# Side-chain changes in a nanobody directed at a GNAT-family acetyltransferase

The site on this GNAT-family acetyltransferase from *Pseudarcicella hirudinis* poses a problem of mixed chemistry. Aromatic and aliphatic side chains lie among charges of both signs, small hydroxyl groups and exposed backbone, spread over helices, strands and loops. A binder must cover the nonpolar surface while replacing the water that it strips from the polar groups.

The binder is a 114-residue nanobody (VHH). No binding measurements enter this account, and every structure and effect is a prediction.

Target sequence: MSLSPQIIKVDSNENHLLSQLCNRIYRQHFPYLWDEGGLEWYTQKVYAPEVLKLEIEHPNTDFFFMKMGNEPVGYIKLNYTFGKDPEGMEVERIYFLEEFAGQGLGKKMILFAFDSARSLGKSCIYLKVMDSSANSIAFYQKTGFEIISNFRLDDEFRLMKSELRGMHLMKKTL

Starting binder sequence: QVQLQESGGGLVQAGGSLRLSCAASGSISSFPIMGWYRQAPGKQREFVAISLGKQLNYAGSVKGRFTISRDNAKNTVYLQMNSLEPEDTAVYYCNVNNGVDEYWGQGTQVTVSA

Folding the sequences together gives this model.
């Protein structure tokens, strides 16, 4: 069994495995964001296996696992365009199981995203982060992202605590 | 550790075609980034083609003429080169990358005569 981390493209027949991982990670890190019923609403909306299958198959999107041996311990979701910037790429999600924290896996995965963007001739990378996530913001700033604007999640997110709906849009020039 | 070996180079007349192969000693399915680069005599190595997930990118000088592909079952990366020009003359190198490890082949010579 290899303990070295590997970044492996998620295949469309792995939508159930991705769903299980996404749900487990989300429930470790983000239950505090939600009023009653919100966590279940959100995870059914975005992490249901059939939703993920459509996204895995979307031509503008790829998911990649971070695996330790055969076990997925984290993932990244890349979108190869971002809004009105044809030269940009988005890291939409980058998350790891809590028990694998402190091992440099987030750094390795974000560096993979930078290499991916450069390989595709992109000039910049974008991400969105909760403005309450101080540790994540600090991590992204250390890797060269800057906050370029703010916004709030809309009324669809009414089960999220209202004081936690603030977001930063961050950008890294490559 | 993965070792890469290119083949399929040779001499071809302008307008002709070649298909380069890059055989890997291990599985390439765990390398989301794969590419071809080339180096002409007296010049720096330059980007030719890259494959990442469902995305492809090509140098402007080869776009529309070259196609990168992979066959994971055969652990092989390909470069199909059509409408070859003398300016395509170079040693061609394959490369695979997974964000942690990167491997290069030894290269194969392509020579395009007028």
């Amino acid at each position: 069994m290899s303990l070295s981390p590997q970044i492996i493209k998620v295949d469309s027949n792995e939508n159930h495995l991705l769903s299980q991982l996404c749900n487990r990670i989300y429930r470790q890190h983000f239950p505090y964001l939600w009023d009653e019923g919100g966590l279940e609403w959100y995870t059914q909306k975005v992490y249901a296996p059939e939703v993920l299958k459509l996204e895995i198959e979307h031509p503008n999107t790829d998911f990649f696992f971070m695996k330790m041996g055969n076990e997925p311990v984290g993932y990244i979701k890349l979108n190869y365009t971002f809004g009105k910037d044809p030269e940009g790429m988005e890291v939409e999600r980058i998350y790891f199981l809590e028990e694998f924290a402190g091992q440099g896996l987030g750094k390795k995965m974000i560096l993979f995203a930078f290499d991916s963007a450069r390989s595709l001739g992109k000039s910049c990378i974008y991400l969105k982060v909760m403005d309450s996530s101080a540790n994540s913001i600090a991590f992204y700033q250390k890797t060269g992202f800057e906050i370029i604007s703010n916004f709030r999640l809309d009324d669809e997110f009414r089960l999220m605590k209202s004081e936690l709906r603030g977001m930063h849009l961050m950008k890294k020039t490559l | 550790q993965v070792q890469l070996q290119e083949s399929g180079g040779g001499l071809v007349q302008a307008g002709g075609s070649l298909r380069l192969s890059c055989a890997a000693s291990g599985s390439i399915s765990s390398f989301p980034i794969m590419g071809w680069y080339r180096q002409a005599p007296g010049k720096q190595r330059e980007f030719v083609a890259i494959s990442l997930g469902k995305q492809l990118n090509y140098a402007g000088s080869v776009k529309g003429r070259f196609t990168i592909s992979r066959d994971n079952a055969k652990n092989t990366v390909y470069l199909q080169m059509n409408s070859l020009e003398p300016e395509d003359t170079a040693v061609y190198y394959c490369n695979v990358n997974n964000g942690v490890d990167e491997y290069w082949g030894q290269g194969t010579q392509v020579t395009v005569s007028a």

Residues are numbered sequentially along each chain, without an antibody numbering scheme. Each round alters the binder and compares the result with the incumbent, the best design up to that point.

## 1. G53→W

Following G53→W, predicted affinity for the target decreases sharply relative to the starting design. Binder G53, in CDR2, only grazes target K9, D62 and Y80, and with tryptophan there the complex has no reliable modelled arrangement. A plausible reading is that the indole finds too little room, or that the loop needs the backbone freedom of glycine. The starting design remains the incumbent.

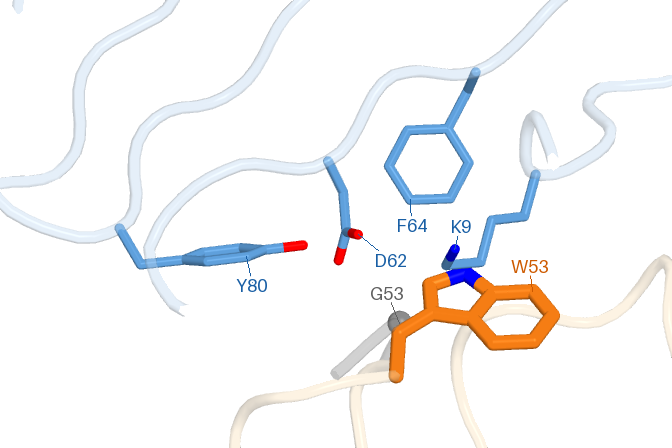
G53→W near target K9, D62, F64 and Y80, with the old side chain in gray, the new one in orange and target residues in blue. Only one of the repeated predictions is pictured each time, with dashes for its possible hydrogen bonds; the description keeps to bonds found in a majority of the models.

## 2. P32→Q and G53→Y

Taken together, P32→Q and G53→Y amount to a large predicted loss for binding. In the incumbent, P32 of CDR1 rests against target F64 and F112, a natural pairing of a nonpolar ring with aromatic surfaces. The variant cannot be placed on the target with confidence. Glutamine brings a polar amide to this patch and tyrosine again puts bulk at binder position 53, so either could be responsible. Neither is kept.

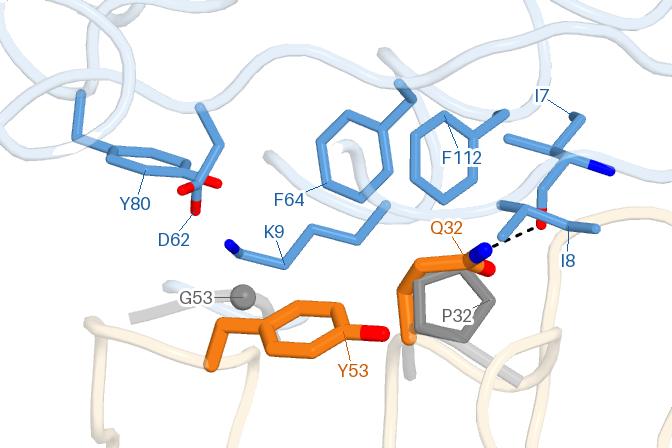
P32→Q and G53→Y, shown with target I7, I8, K9, D62, F64, Y80 and F112.

## 3. S30→P

According to the structural model, S30→P increases binding to the target. Binder S30, in CDR1, merely brushes target I7 and I8, and the proline makes no persistent contact of its own. Its neighbor S29, however, now packs against target I8. Because proline restricts the backbone, the benefit may come from holding CDR1 in a shape that presents the adjacent residue to the target strand. This variant becomes the incumbent.

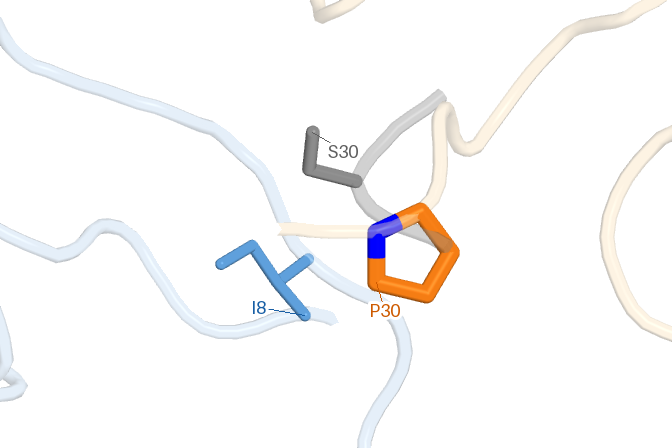
S30→P beside target I8.

## 4. I50→F

With I50→F, binding is expected to fall far below that of the incumbent. Binder I50, in CDR2, lies against S119 on a target helix, whereas the phenylalanine variant yields no dependable binding geometry. The helix probably approaches too closely here to admit a rigid aromatic ring. Isoleucine is retained.

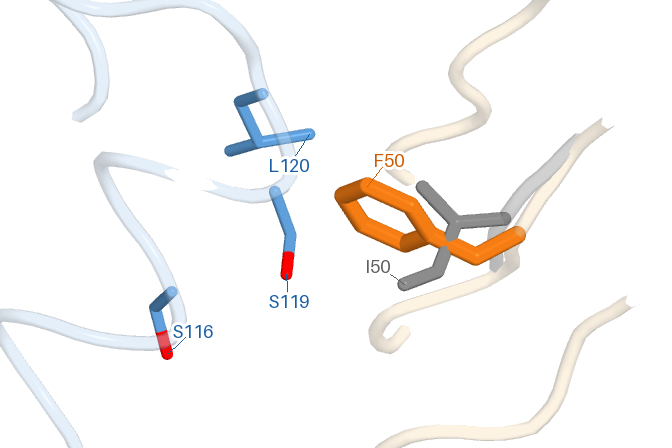
I50→F, with the variant laid onto the earlier design's pose beside target S116, S119 and L120.

## 5. Q55→R

In the case of Q55→R, predicted binding suffers badly. Binder Q55, in CDR2, hydrogen-bonds to the backbone of target P59 while lying against target Y80 and L120. With arginine, the position of the binder on the target becomes uncertain. Arginine can also donate hydrogen bonds, but it is longer and charged, and it may be unable to reproduce this combination of polar reach and nonpolar packing. The change is discarded.

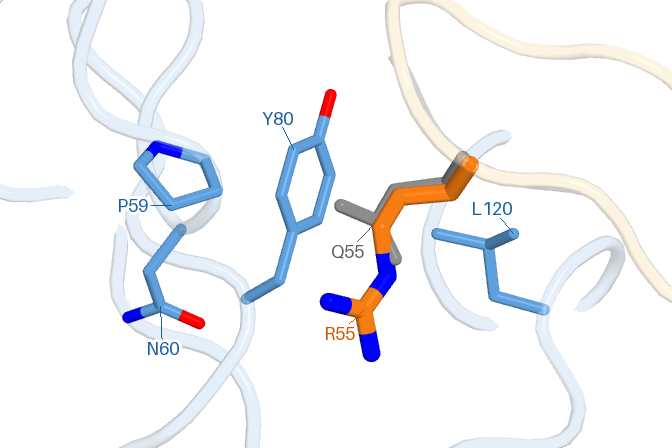
Q55→R among target P59, N60, Y80 and L120.

## 6. G99→L

As a variant of the incumbent, G99→L is predicted to be a much weaker binder. Binder G99, in CDR3, has only marginal contact with target I7, K108 and F112. Although these offer nonpolar surface that could suit leucine, no credible complex emerges. The gap may be too narrow, or the loop may require a conformation that favors glycine. G99 stays.

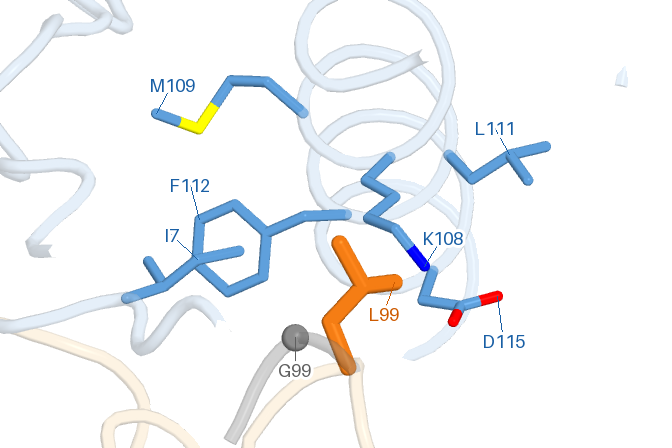
G99→L near target I7, K108, M109, L111, F112 and D115.

## 7. N57→V

Computed affinity following N57→V decreases steeply against the incumbent. The amide of binder N57, in CDR2, hydrogen-bonds to the backbone of target S119, and the residue also packs against target L120. The valine variant settles into no well-defined pose. Valine cannot supply that hydrogen bond, and its short, β-branched side chain may be poorly shaped to reach the leucine. The incumbent stands.

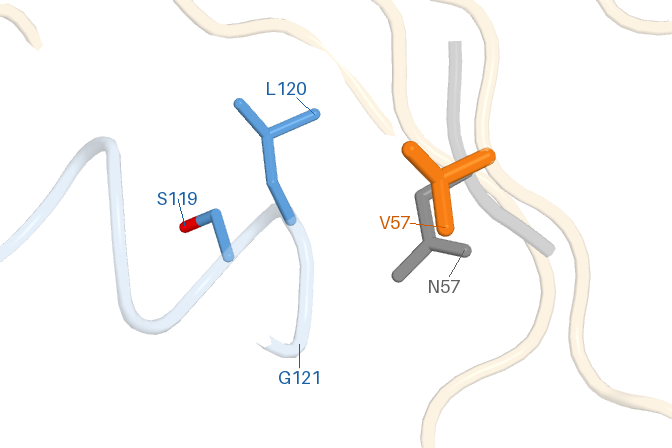
N57→V beside target S119, L120 and G121.

## 8. I50→T

The change I50→T registers as a gain for predicted binding. Threonine meets target S119 just as isoleucine does, while nearby binder L52 exchanges its contact with target Y80 for one with target F64. Threonine keeps the β-branch but is smaller and more polar, which plausibly suits a close approach to a serine. No new hydrogen bond appears, so an easier fit is the more likely explanation. The new incumbent carries P30 and T50.

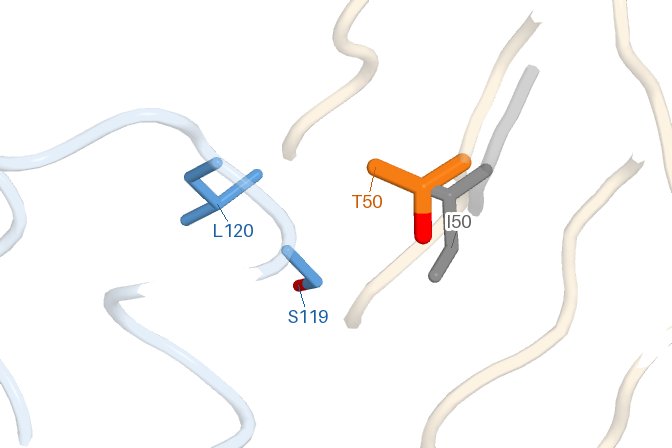
I50→T beside target S119 and L120.

## 9. N57→D and V100→L

In the structural model, combining N57→D with V100→L greatly decreases binding. Binder D57 still touches target L120 but loses the hydrogen bond to the S119 backbone, as expected when a carboxylate replaces an amide donor. In CDR3, the incumbent's V100 contacts target P5, whereas L100 lies against target K108. Binder S29 also loses its packing against target I8. The penalty cannot be assigned to either change alone, and both are dropped.

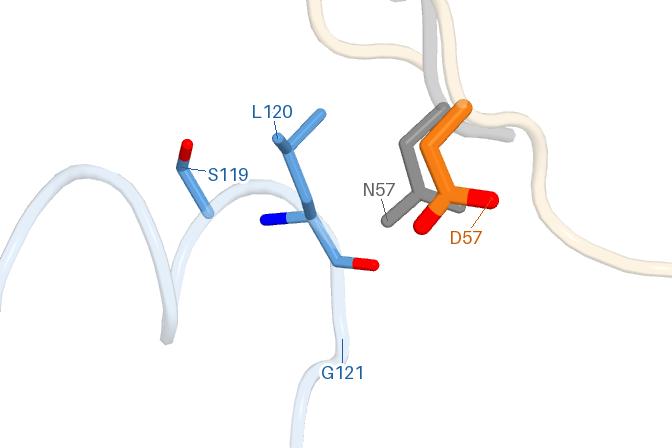
N57→D beside target S119, L120 and G121.

## 10. G53→E

Once G53→E is introduced, binding is expected to decrease relative to the incumbent. Where glycine scarcely meets target K9 and D62, glutamate packs against K9 and F64, though without a salt bridge. Binder T50 gains a hydrogen bond to the backbone of target S119, and binder L52 moves from target F64 back to Y80.

Binder K54, however, loses the hydrogen bond from its backbone to target D62. This lysine is closely engaged in the incumbent, where it also forms a salt bridge with D62 and hydrogen-bonds to the backbone of target I56, H58 and T61. Disturbing it may outweigh the added contacts. Glycine is retained.

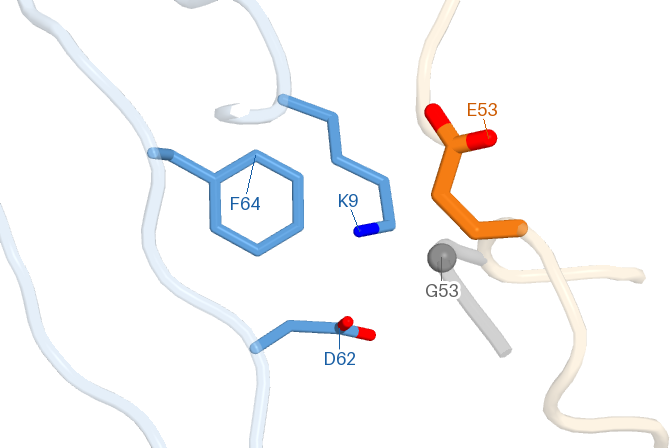
G53→E near target K9, D62 and F64.

## 11. T50→L

For T50→L, modelled binding suffers severely. Leucine preserves the contact with target S119, but other parts of the interface give way. Binder N57 no longer packs against target L120, binder N97 in CDR3 loses a hydrogen bond to target D115, and binder L52 trades target F64 for Y80. Since phenylalanine also fares poorly and threonine outperforms isoleucine, the inference is that binder position 50 needs a compact shape, with bulk farther from the backbone displacing its neighbors from the helix. T50 stays.

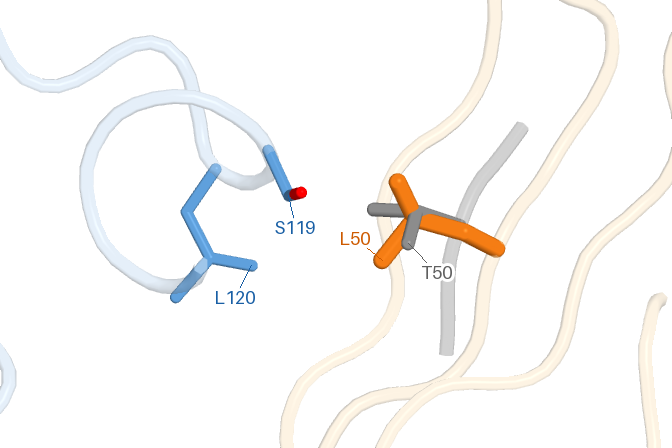
T50→L beside target S119 and L120.

## 12. S29→N and N97→R

The variant carrying S29→N and N97→R is predicted to be a stronger binder than the incumbent. In CDR1, N29 does what the serine does, hydrogen-bonding to target Q6 and packing against target I8. In CDR3, the hydrogen bond from N97 to target D115 gives way to a salt bridge from R97, which also packs against that aspartate and hydrogen-bonds to target S119.

The long arginine side chain and its guanidinium group are well suited to spanning two polar residues one helical turn apart. The contacts point to R97 as the likelier source of the gain, but neither change is tested alone. Both pass into the incumbent.

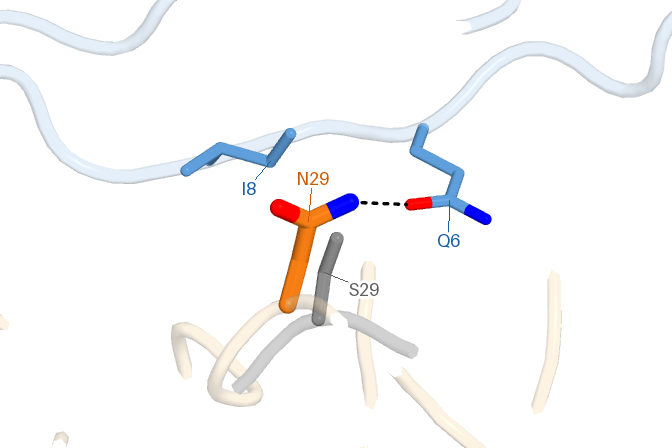
S29→N beside target Q6 and I8.

## 13. G53→D

With the incumbent as reference, predicted affinity following G53→D decreases. In place of the glancing contacts of glycine, aspartate presses against target K9 and D62, bringing its negative charge close to that of D62. Binder L52 gains contact with target Y80, but binder K54 loses both its packing against D62 and its backbone hydrogen bond to it.

Charge repulsion may contribute, yet it cannot explain the result with neutral tryptophan. A reading that fits all the variants at binder position 53 is that an added side chain crowds or reshapes the loop carrying K54. The change is not kept.

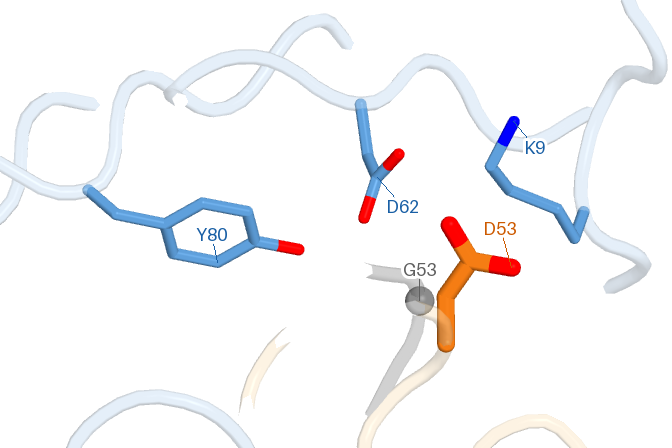
G53→D near target K9, D62 and Y80.

## 14. N57→T

On the computed evidence, N57→T is a loss for binding. Threonine only skims target S119 and L120, giving up both the backbone hydrogen bond and the packing that asparagine provides. Binder T50 also loses its contact with target S119. Like valine, threonine is short and β-branched, and its hydroxyl apparently cannot reach the partner of the amide. N57 is retained.

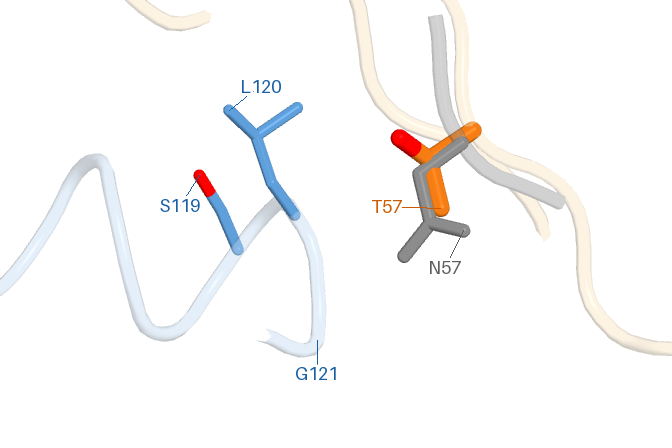
N57→T beside target S119, L120 and G121.

## 15. N57→F

According to the structural model, N57→F leaves binding essentially unaffected. Phenylalanine gives up the hydrogen bond to the backbone of target S119 but lies across target L120 and G121, so broader packing may compensate for the lost bond. Binder L52 again shifts from target F64 to Y80. Because that shift accompanies this neutral result as well as losses, it does not by itself explain the outcomes. The incumbent is unchanged.

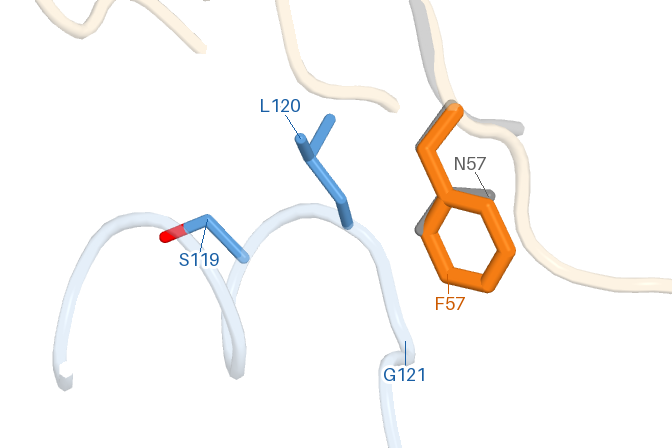
N57→F beside target S119, L120 and G121.

## What the target asks of a binder

The best design is the incumbent from round 12, which carries S29→N, S30→P, I50→T and N97→R. It is predicted to bind far better than the starting design, and its interface is modelled with confidence.

Final binder sequence: QVQLQESGGGLVQAGGSLRLSCAASGSINPFPIMGWYRQAPGKQREFVATSLGKQLNYAGSVKGRFTISRDNAKNTVYLQMNSLEPEDTAVYYCNVRNGVDEYWGQGTQVTVSA

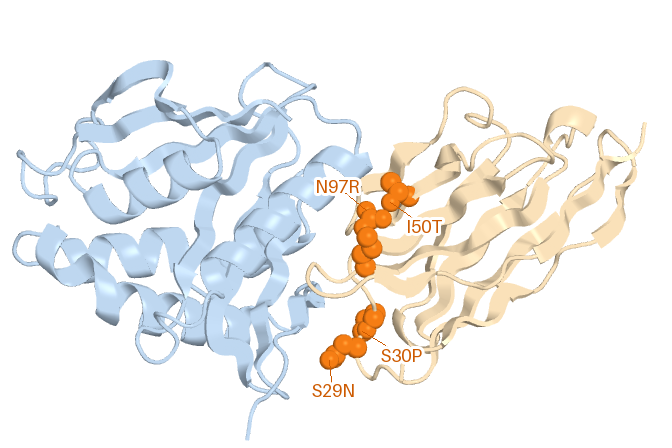
The whole final complex, with the target in pale blue, the binder in pale orange and the side chains that differ from the start as orange spheres.

The predictions favor nonpolar packing flanked by well-placed polar groups. Binder P32, I33 and L52 together cover target F64, F112 and L120. Binder K54 pairs with target D62 and the neighboring backbone, despite the like charge of target K9 nearby, while the neutral amide of binder Q55 reaches the backbone of target P59. The roles of P32, I33, L52 and K54 are inferred from contacts, since none is changed alone.

Along the target helix, the predictions favor a compact threonine at binder position 50. Position 57 accepts either an amide that bonds to the S119 backbone or an aromatic ring that covers L120 and G121. Arginine at binder position 97 complements target D115 and S119, although its benefit is seen only together with N29. In CDR1, proline at position 30 appears to help a small polar residue at position 29 meet the target strand at Q6 and I8.

The predictions disfavor leucine or phenylalanine at binder position 50, arginine at 55, and valine or threonine at 57. They also favor leaving G53 and G99 alone: both make little contact with the target, yet every variant that replaces either one is predicted to bind more weakly.